# Substitutions in a minibinder directed at a Stenotrophomonas BLUF domain-containing protein

The binder covers a mixed surface of helix, strand and loop on a BLUF domain-containing protein from Stenotrophomonas, where leucine, proline and aromatic side chains lie beside acidic ones. All structures and binding changes described here come from a computational model that judges predicted interfaces, and none is measured.

Target sequence: MPLHALVYCSQALPGLTLYQIDELAKDAAAHNLIAGVTGVLLTDGKKFLQYIEGPEEGVALAYSRITNATSHMSIVELGRSRGGPRRFPYWSMRWLPVEPEDLRIAEVSDWRGLPFREEVDMNQVPTGVERMTYLVDPYVGLGPIMGPGGSALF

Starting binder sequence: QRRVSLLEIAQRFSLPEIRELKRLLTEGDIGSVQEFLRRRGRGPFELDAADARVFRASLSFVIRQEAQ

The predicted pose of the binder on its target:
């Protein structure tokens, strides 16, 4: 079954703490699990860039919760796809700290259609999806209970 | 084999320590980081390049949060 996907950016509510961001991600994860939605939330503490994917209805429910949330403002949808692969099957939601410059570069990148390109030559500018994948890649090997924003069961 | 979460970094290290760890990861090598932690009784950690990038991003995030 082809999956829906979308990516948006937003401005975090001023004064959101590390603890509050972690709780938002946990709450999103619980709802997303039921809806068959996976994704990642990238943040530098001031801005959010979030990618979600799953069944059409699941993604619609998740995005409705996102647009109604008071934890952020100035939501801008950057891209959407109606028939793509599951890119991040690892988490129903996981937040990852990123540097402000990396987030800014990803934010202004080309997200149209959320393309998957198996081969990217030196003459092509990386897409937003490719930049996001690079930022997420180091966390894939850490597992759901390891790394930033995960459970501290050590 | 212990791994350190972002919340643990914020709780267990002082801001000066976090800034120095970030500097060492950016300008130095992994040995400098391990020695810094060892001298403070907080090591050793097994870090590779992928762990170093995650750890540096985590330290940077905490620094920015504490500045607010």
């Amino acid at each position: 079954m082809p999956l829906h996907a979308l990516v948006y950016c937003s401005q975090a509510l001023p004064g959101l703490t590390l603890y509050q961001i972690d709780e938002l991600a946990k709450d999103a994860a619980a709802h997303n699990l039921i809806a068959g939605v996976t994704g990642v939330l990238l943040t530098d503490g001031k801005k959010f860039l979030q990618y979600i994917e799953g069944p059409e209805e699941g993604v619609a429910l998740a995005y409705s919760r996102i647009t109604n949330a008071t934890s952020h403002m100035s939501i801008v949808e950057l891209g959407r796809s109606r028939g793509g692969p599951r890119r991040f099957p690892y988490w129903s939601m996981r937040w990852l700290p990123v540097e402000p410059e990396d987030l800014r570069i990803a934010e202004v990148s080309d997200w149209r259609g959320l393309p998957f390109r198996e081969e990217v030559d030196m003459n092509q500018v990386p897409t937003g999806v490719e930049r996001m994948t690079y930022l997420v890649d180091p966390y894939v090997g850490l597992g759901p209970i390891m790394g930033p924003g995960g459970s501290a069961l050590f | 084999q212990r791994r350190v979460s972002l919340l643990e970094i914020a709780q267990r290290f002082s801001l000066p320590e976090i800034r120095e760890l970030k500097r060492l990861l950016t300008e130095g090598d992994i040995g400098s980081v391990q020695e810094f932690l060892r001298r403070r009784g907080r090591g050793p950690f097994e870090l590779d390049a992928a762990d170093a990038r995650v750890f540096r991003a985590s330290l940077s995030f905490v620094i920015r949060q504490e500045a607010q």

The 68-residue minibinder initially engages the target mainly through helix 4. Binder Arg53 and Val54 lie against target Pro138, binder Phe61 sits among target Leu18, Trp95 and Pro97, and binder Ser60 and Arg64 reach target Glu99. From helix 1, binder Leu6 and Leu7 also touch target Leu18. Each round modifies the parent, meaning the best design so far, and is compared with it.

1. R56K and R64Y alter helix 4. Binder Arg56 grazes target Glu99, while binder Arg64 forms a salt bridge with it and hydrogen bonds to the backbone of target Asp44 and Val98. In essence, the pair pushes predicted binding upward, and both are carried forward. The binder shifts, setting its Lys56 against target Glu99, its Tyr64 against target Gly45 and Lys46, and its Ala57 against target Val98. The lysine may keep a positive charge near the glutamate while the ring covers the loop, although their contributions are not separated.

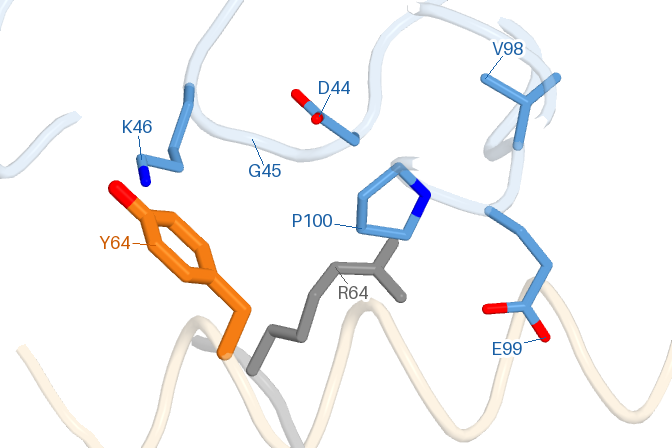
R64Y is shown with target Asp44, Gly45, Lys46 and Glu99, with the old side chain in gray, the new one in orange and target residues in blue. Dashes in these pictures mark polar contacts in a single prediction; the text counts only contacts that most of the models share.

2. R53V and A57L replace binder Arg53, which hydrogen bonds to target Tyr134, and binder Ala57, which rests on target Val98. The model says the pair greatly weakens the interface, and the parent stands. No reliable bound arrangement emerges, so lost hydrogen bonds and crowding by the leucine are only possible explanations.

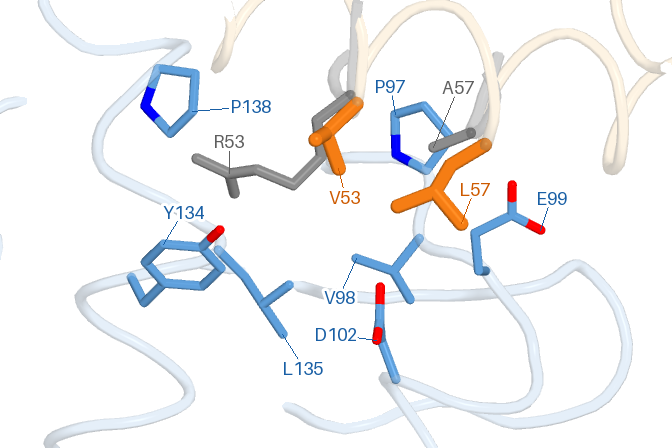
A57L and R53V are laid onto the parent's pose near target Val98, Tyr134 and Pro138.

3. V4A, G43D, A50V and Q65R come together. Binder Val4 and Gly43 make little or no contact, binder Ala50 touches target Pro138, and binder Gln65 hydrogen bonds to the backbone of target Leu16 and Leu18. The set is expected to lower affinity and is dropped. In a shifted pose, binder Arg65 only brushes target Leu18, and binder Leu6 leaves target Trp95 and Ile145. Losing the glutamine's bonds plausibly contributes, since a neutral amide pairs well with exposed backbone.

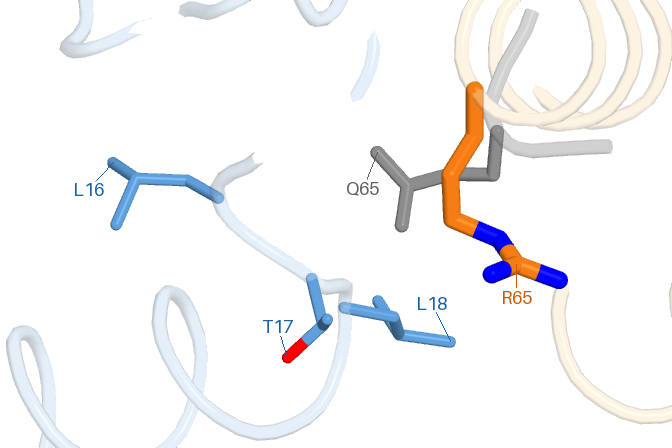
Q65R is shown beside target Leu16, Thr17 and Leu18.

4. R3P, E8Q, F61D and Y64W are combined. Binder Arg3 touches target Leu142, binder Glu8 is free, binder Phe61 occupies the patch around target Leu18 and Trp95, and binder Tyr64 covers target Gly45 and Lys46. Set against the parent, the variant is far inferior in computed binding and is discarded. It cannot be placed with confidence. A likely cause is aspartate entering a largely nonpolar site beside target Asp44, although that change is not isolated.

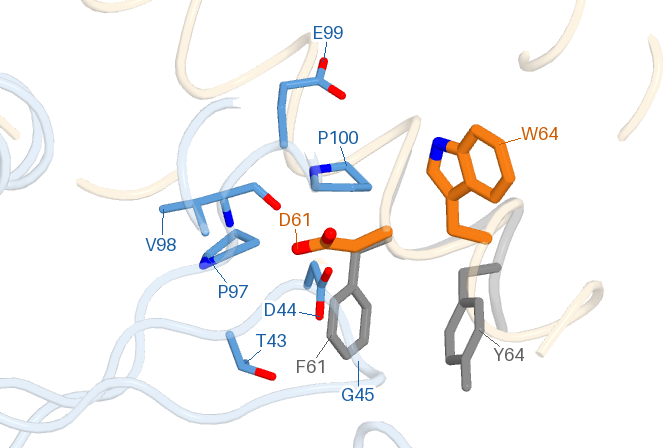
F61D and Y64W are laid onto the parent's pose near target Asp44, Gly45 and Pro97.

5. F45W and A57E change binder Phe45, a loop residue grazing target Leu153 and Phe154, and binder Ala57, which lies on target Val98. Following these substitutions, predicted binding is sharply reduced, and neither is kept. The model finds no dependable complex. Glutamate may be too large for the alanine's place, and it would bring negative charge near target Glu99.

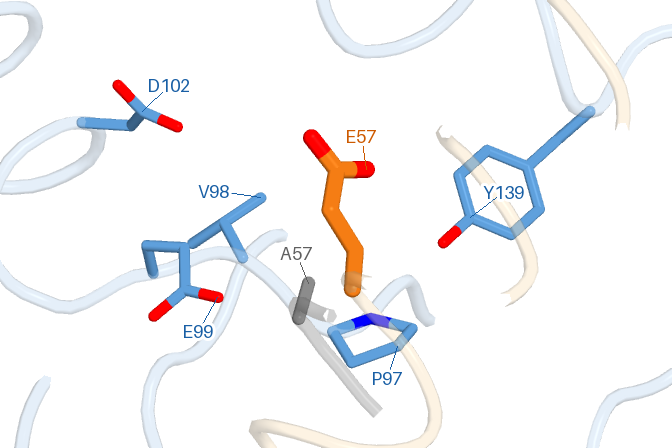
A57E is shown with target Pro97, Val98 and Glu99.

6. L7A shortens a helix 1 side chain that touches target Met146. If it is made, binding is predicted to be comparable, so the parent is retained. Binder Ala7 still reaches the methionine, suggesting that the leucine's extra bulk adds little here.

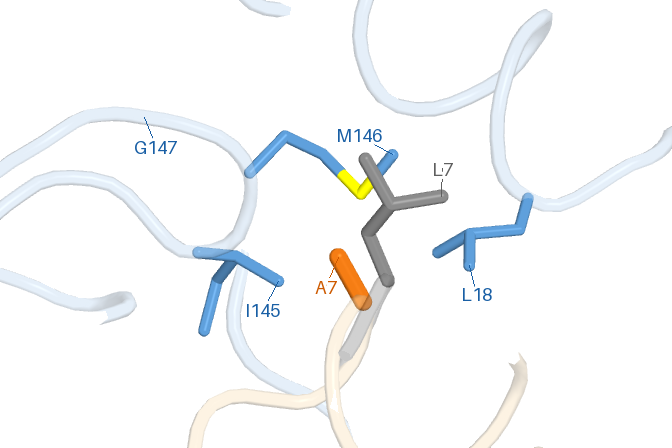
L7A is shown with target Leu18, Ile145, Met146 and Gly147.

7. Q1D, R2P, A50Q and V54Y span two regions. Binder Gln1 and Arg2 lie by target Phe154, while binder Ala50 and Val54 meet target Pro138, the valine also touching target Tyr139. Taken together, they push predicted binding steeply downward and are set aside. No trustworthy pose is available to explain this, though glutamine and tyrosine might overfill the space against the target helix.

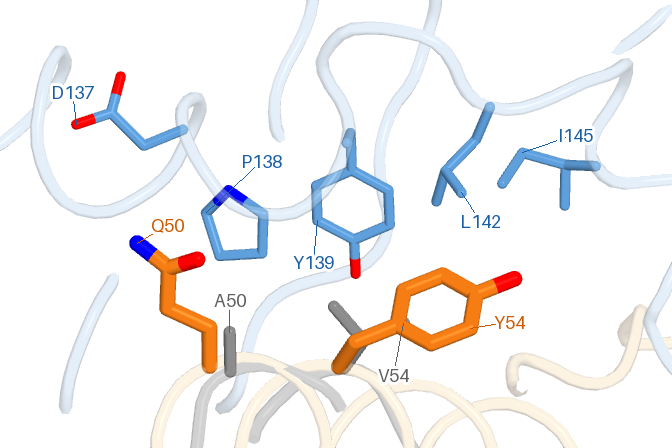
V54Y and A50Q are shown with target Pro138, Tyr139 and Leu142.

8. R53Y and S58E replace binder Arg53, hydrogen bonded to target Tyr134, and binder Ser58, which skims target Pro97. According to the model, they weaken the interface, and the parent stays. Binder Tyr53 keeps contact with target Pro138 but bonds to target Asp102 instead, while binder Gln65 loses its hold on target Thr17 and Leu18. The new bond apparently fails to repay these losses.

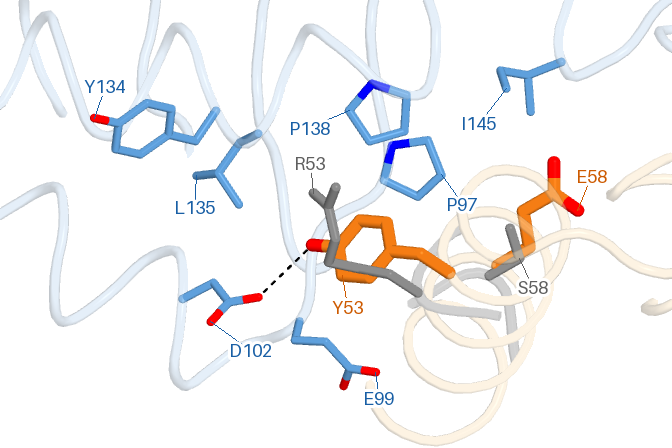
R53Y and S58E are shown with target Pro97, Asp102, Tyr134 and Pro138.

9. R3D and K56M remove positive charges from binder Arg3, on target Leu142, and binder Lys56, on target Glu99. They are expected to lower affinity greatly and are not adopted. The binder's placement becomes uncertain. Loss of charge complementarity with the target glutamate is a reasonable inference, but the aspartate could also contribute.

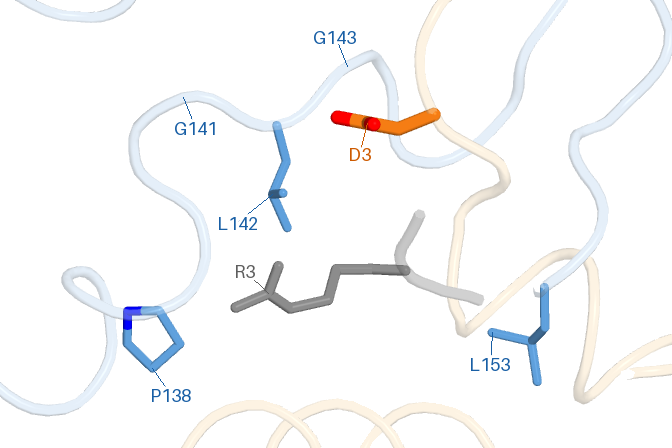
R3D is laid onto the parent's pose near target Gly141, Leu142 and Gly143.

10. G43M and A57I alter binder Gly43, which has no lasting contact, and binder Ala57, against target Val98. Compared with the parent, the variant is inferior in modelled binding and is dropped. It has no well-defined pose. Leucine, glutamate and isoleucine at binder position 57 have each accompanied a loss, which suggests a size limit, although none is tested alone.

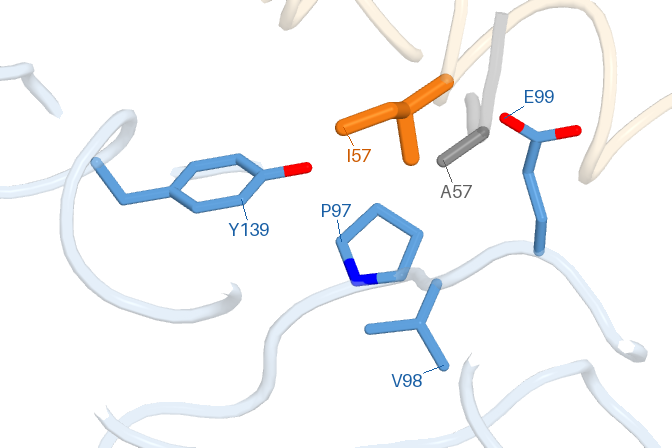
A57I is shown with target Pro97, Val98, Glu99 and Tyr139.

11. F61L replaces the helix 4 ring that contacts target Leu18, Ile21, Asp44, Gly45, Trp95 and Pro97. Following this substitution, predicted binding is greatly enhanced, and the variant becomes the parent. Binder Leu61 retains target Leu18, Asp44 and Trp95, and binder Ala57 gains target Pro97. The smaller side chain probably lets the helix seat more closely while still covering the hydrophobic patch, so a wider reach need not mean a better fit.

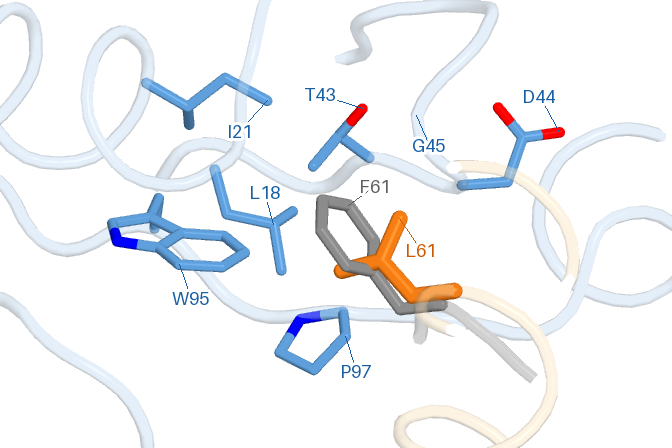
F61L is shown among target Leu18, Ile21, Asp44, Trp95 and Pro97.

12. R3S, K56R, A57D and L61F are made together. Binder Arg3 is now free, binder Lys56 and Ala57 cover target Pro97 to Glu99, and binder Leu61 meets target Leu18, Asp44 and Trp95. With these changes, binding is predicted to be far poorer, and the parent stands. No credible complex results. Restoring phenylalanine presumably undoes the preceding gain, and aspartate may add a poorly accommodated charge near target Glu99.

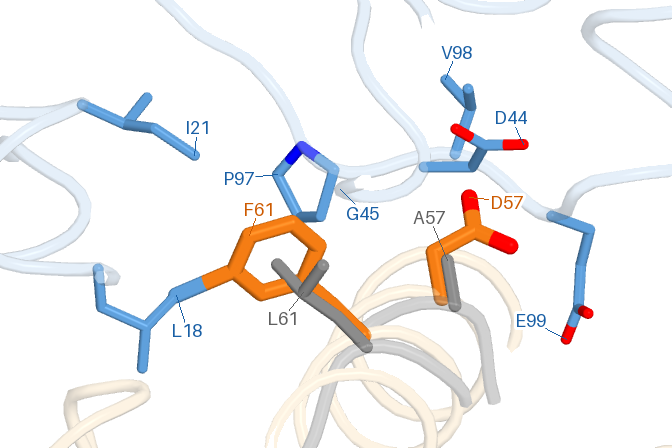
L61F and A57D are shown with target Leu18, Asp44, Pro97, Val98 and Glu99.

13. R3P and K22H change the unengaged binder Arg3 and binder Lys22, which grazes target Glu99 from helix 2. Essentially, the pair moves predicted binding nowhere, leaving the parent in place. The pose shifts, binder His22 hydrogen bonds to target Glu99, and binder Pro3 brushes target Gly150 and Ala152. The new bond may merely offset the loss of the lysine's charge.

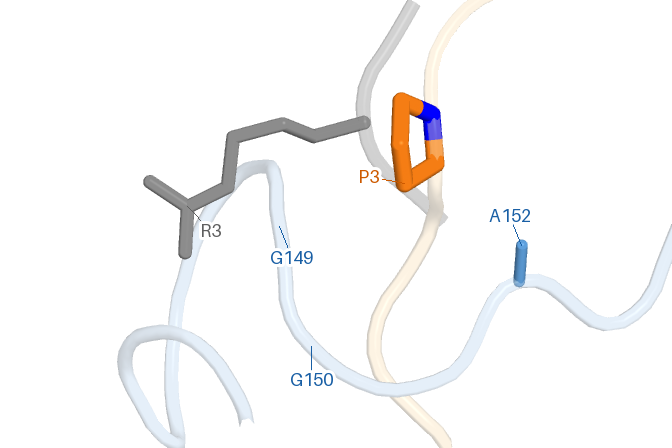
R3P is shown near target Gly149, Gly150 and Ala152, with the old binder laid onto the new pose.

14. R2P, R3P, S5D and K22H are combined. Binder Arg2 and Arg3 lack steady contacts, binder Ser5 skims target Met146 and Gly147, and binder Lys22 grazes target Glu99. The model says the set strengthens the interface, and all four are carried forward. In a shifted pose, binder Asp5 hydrogen bonds to the backbone of target Gly147, binder Leu6 pairs backbone to backbone with target Ile145, and binder His22 bonds to target Glu99. Comparison with round 13 points to S5D, R2P or both. Aspartate may anchor the target loop while proline stiffens the binder's terminus.

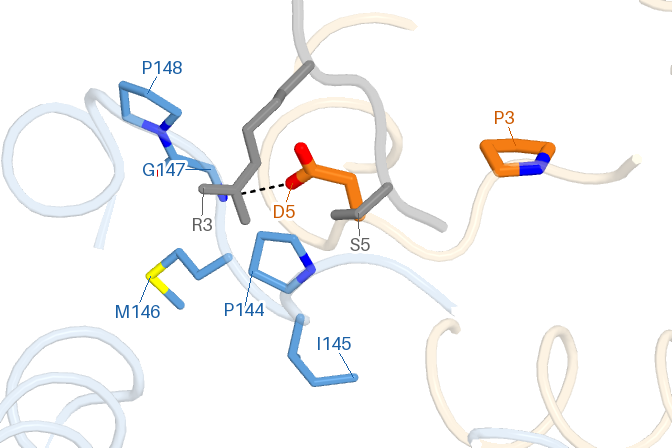
S5D and R3P are shown with target Ile145, Met146 and Gly147.

15. D5H, L6R, A50R and S58R affect both contact regions. Binder Asp5 bonds to target Gly147, binder Leu6 lies among target Leu18, Trp95 and Ile145, and binder Ala50 and Ser58 adjoin target Pro138 and Pro97, respectively. The set is expected to lower affinity severely and is rejected. The binder moves, and its His5 and Arg6 disengage, although its Arg50 bonds to the backbone of target Pro138 and Val140. Losing the hydrophobic anchor and loop bonds probably outweighs that addition.

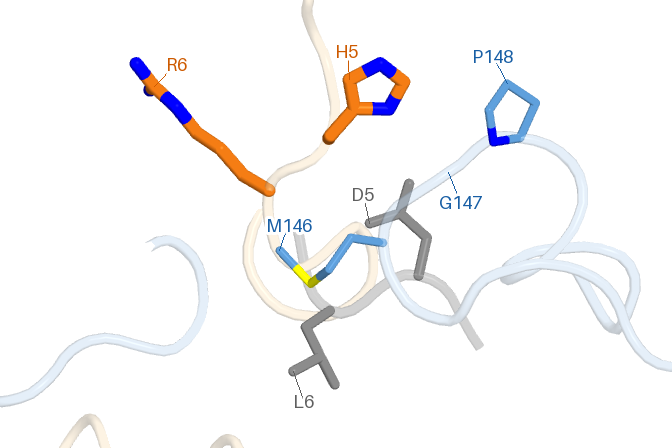
L6R and D5H are shown near target Met146, Gly147 and Pro148, with the old binder laid onto the new pose.

16. V54M and A67E alter helix 4, where binder Val54 touches target Pro138 and Tyr139 and binder Ala67 has no steady partner. Set against the parent, the variant is superior in computed binding and replaces it. Binder Met54 extends to target Leu142, and the backbone of binder Ala57 gains a hydrogen bond to target Glu99. The flexible, nonpolar methionine is the likelier contributor, since binder Glu67 remains unengaged, but the two are not separated.

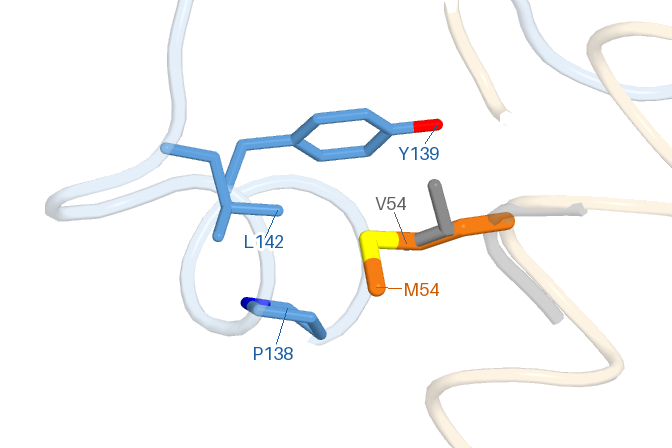
V54M is shown with target Pro138, Tyr139 and Leu142.

17. K56E reverses the charge of the binder residue lying against target Glu99. Following it, predicted binding is greatly reduced, and the lysine stays. The complex cannot be modelled with confidence, but repulsion between the glutamates is the natural reading and agrees with round 9.

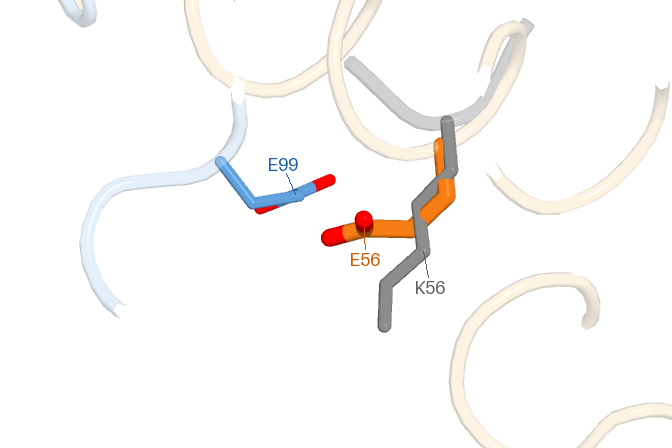
K56E is laid onto the parent's pose beside target Glu99.

18. D5E and Y64K change binder Asp5, which engages target Met146 and Gly147, and binder Tyr64, which covers target Gly45 and Lys46. If both are made, binding is expected to be much poorer, so neither is kept. The pose shifts, binder Glu5 lacks the aspartate's hydrogen bond, binder Lys64 touches only target Lys46, and binder Leu6 leaves target Leu18. The longer acid may overshoot its partner, and the neighbouring lysines may repel.

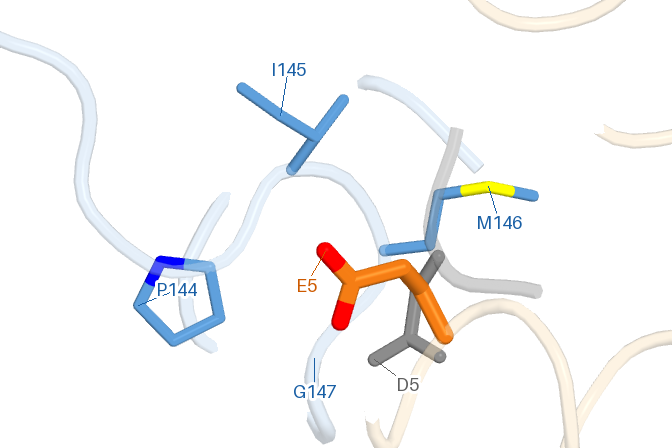
D5E is shown with target Pro144, Ile145, Met146 and Gly147.

19. L7V, A50M, R53V and M54T are combined. Binder Leu7 touches target Met146, binder Ala50 meets target Pro138, binder Arg53 bonds to target Tyr134, and binder Met54 spans target Pro138, Tyr139 and Leu142. Overall, they push predicted binding downward, and the parent remains. Binder Val53 loses the hydrogen bond, binder Thr54 falls short of target Leu142, and binder Leu6 leaves target Leu18 and Met146. New helix 1 contacts with target Leu153 and Phe154 seem insufficient compensation.

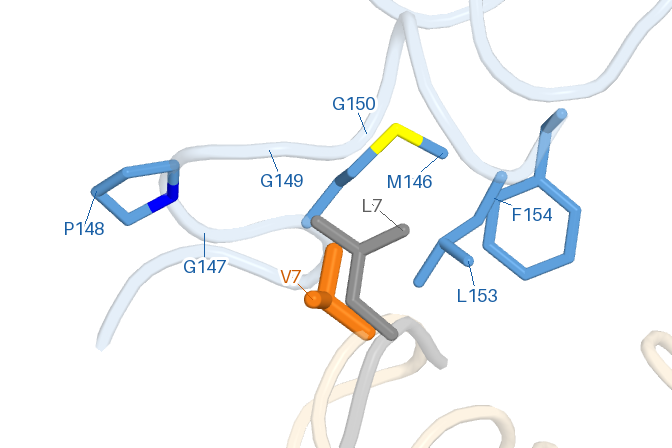
L7V is shown with target Met146, Gly147, Leu153 and Phe154.

The best design overall comes from round 16 and carries R2P, R3P, S5D, K22H, V54M, R56K, F61L, R64Y and A67E. Its interface is confidently modelled, and its predicted binding is far better than that of the start.

Final binder sequence: QPPVDLLEIAQRFSLPEIRELHRLLTEGDIGSVQEFLRRRGRGPFELDAADARMFKASLSLVIYQEEQ

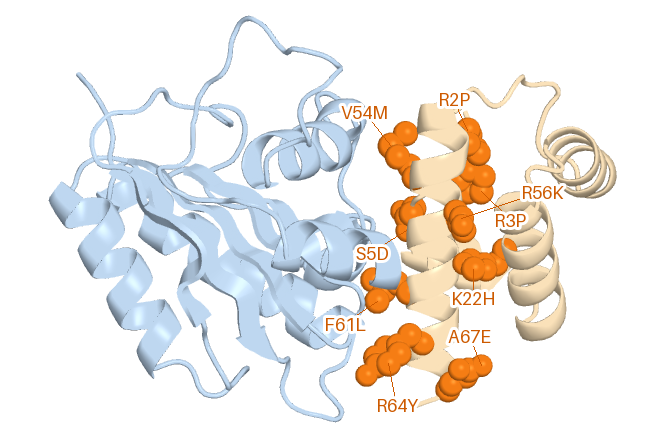
The final complex is shown with the target in pale blue, the binder in pale orange and side chains that differ from the start as orange spheres.

The predictions favor a binder that covers target Leu18 and Trp95 with aliphatic side chains at positions 6 and 61, with leucine clearly preferred to phenylalanine at 61. Along target Pro97 to Glu99, they favor a small residue at binder position 57 and a positive one at 56, with binder His22 and Ser60 supplying hydrogen bonds. Against the target surface from Tyr134 to Leu142, the favored binder combination is a hydrogen-bonding Arg53 and a flexible, nonpolar Met54. The target loops are met by binder Asp5 and Gln65, which bond to backbone, and by the ring of binder Tyr64, while binder position 7 tolerates alanine.

The predictions disfavor an acid at binder position 56 most directly. On the less certain evidence of combined substitutions, they also disfavor bulk or negative charge at binder position 57, charge at 6 or 61, and the loss of the hydrogen bonds made from 5, 53 and 65.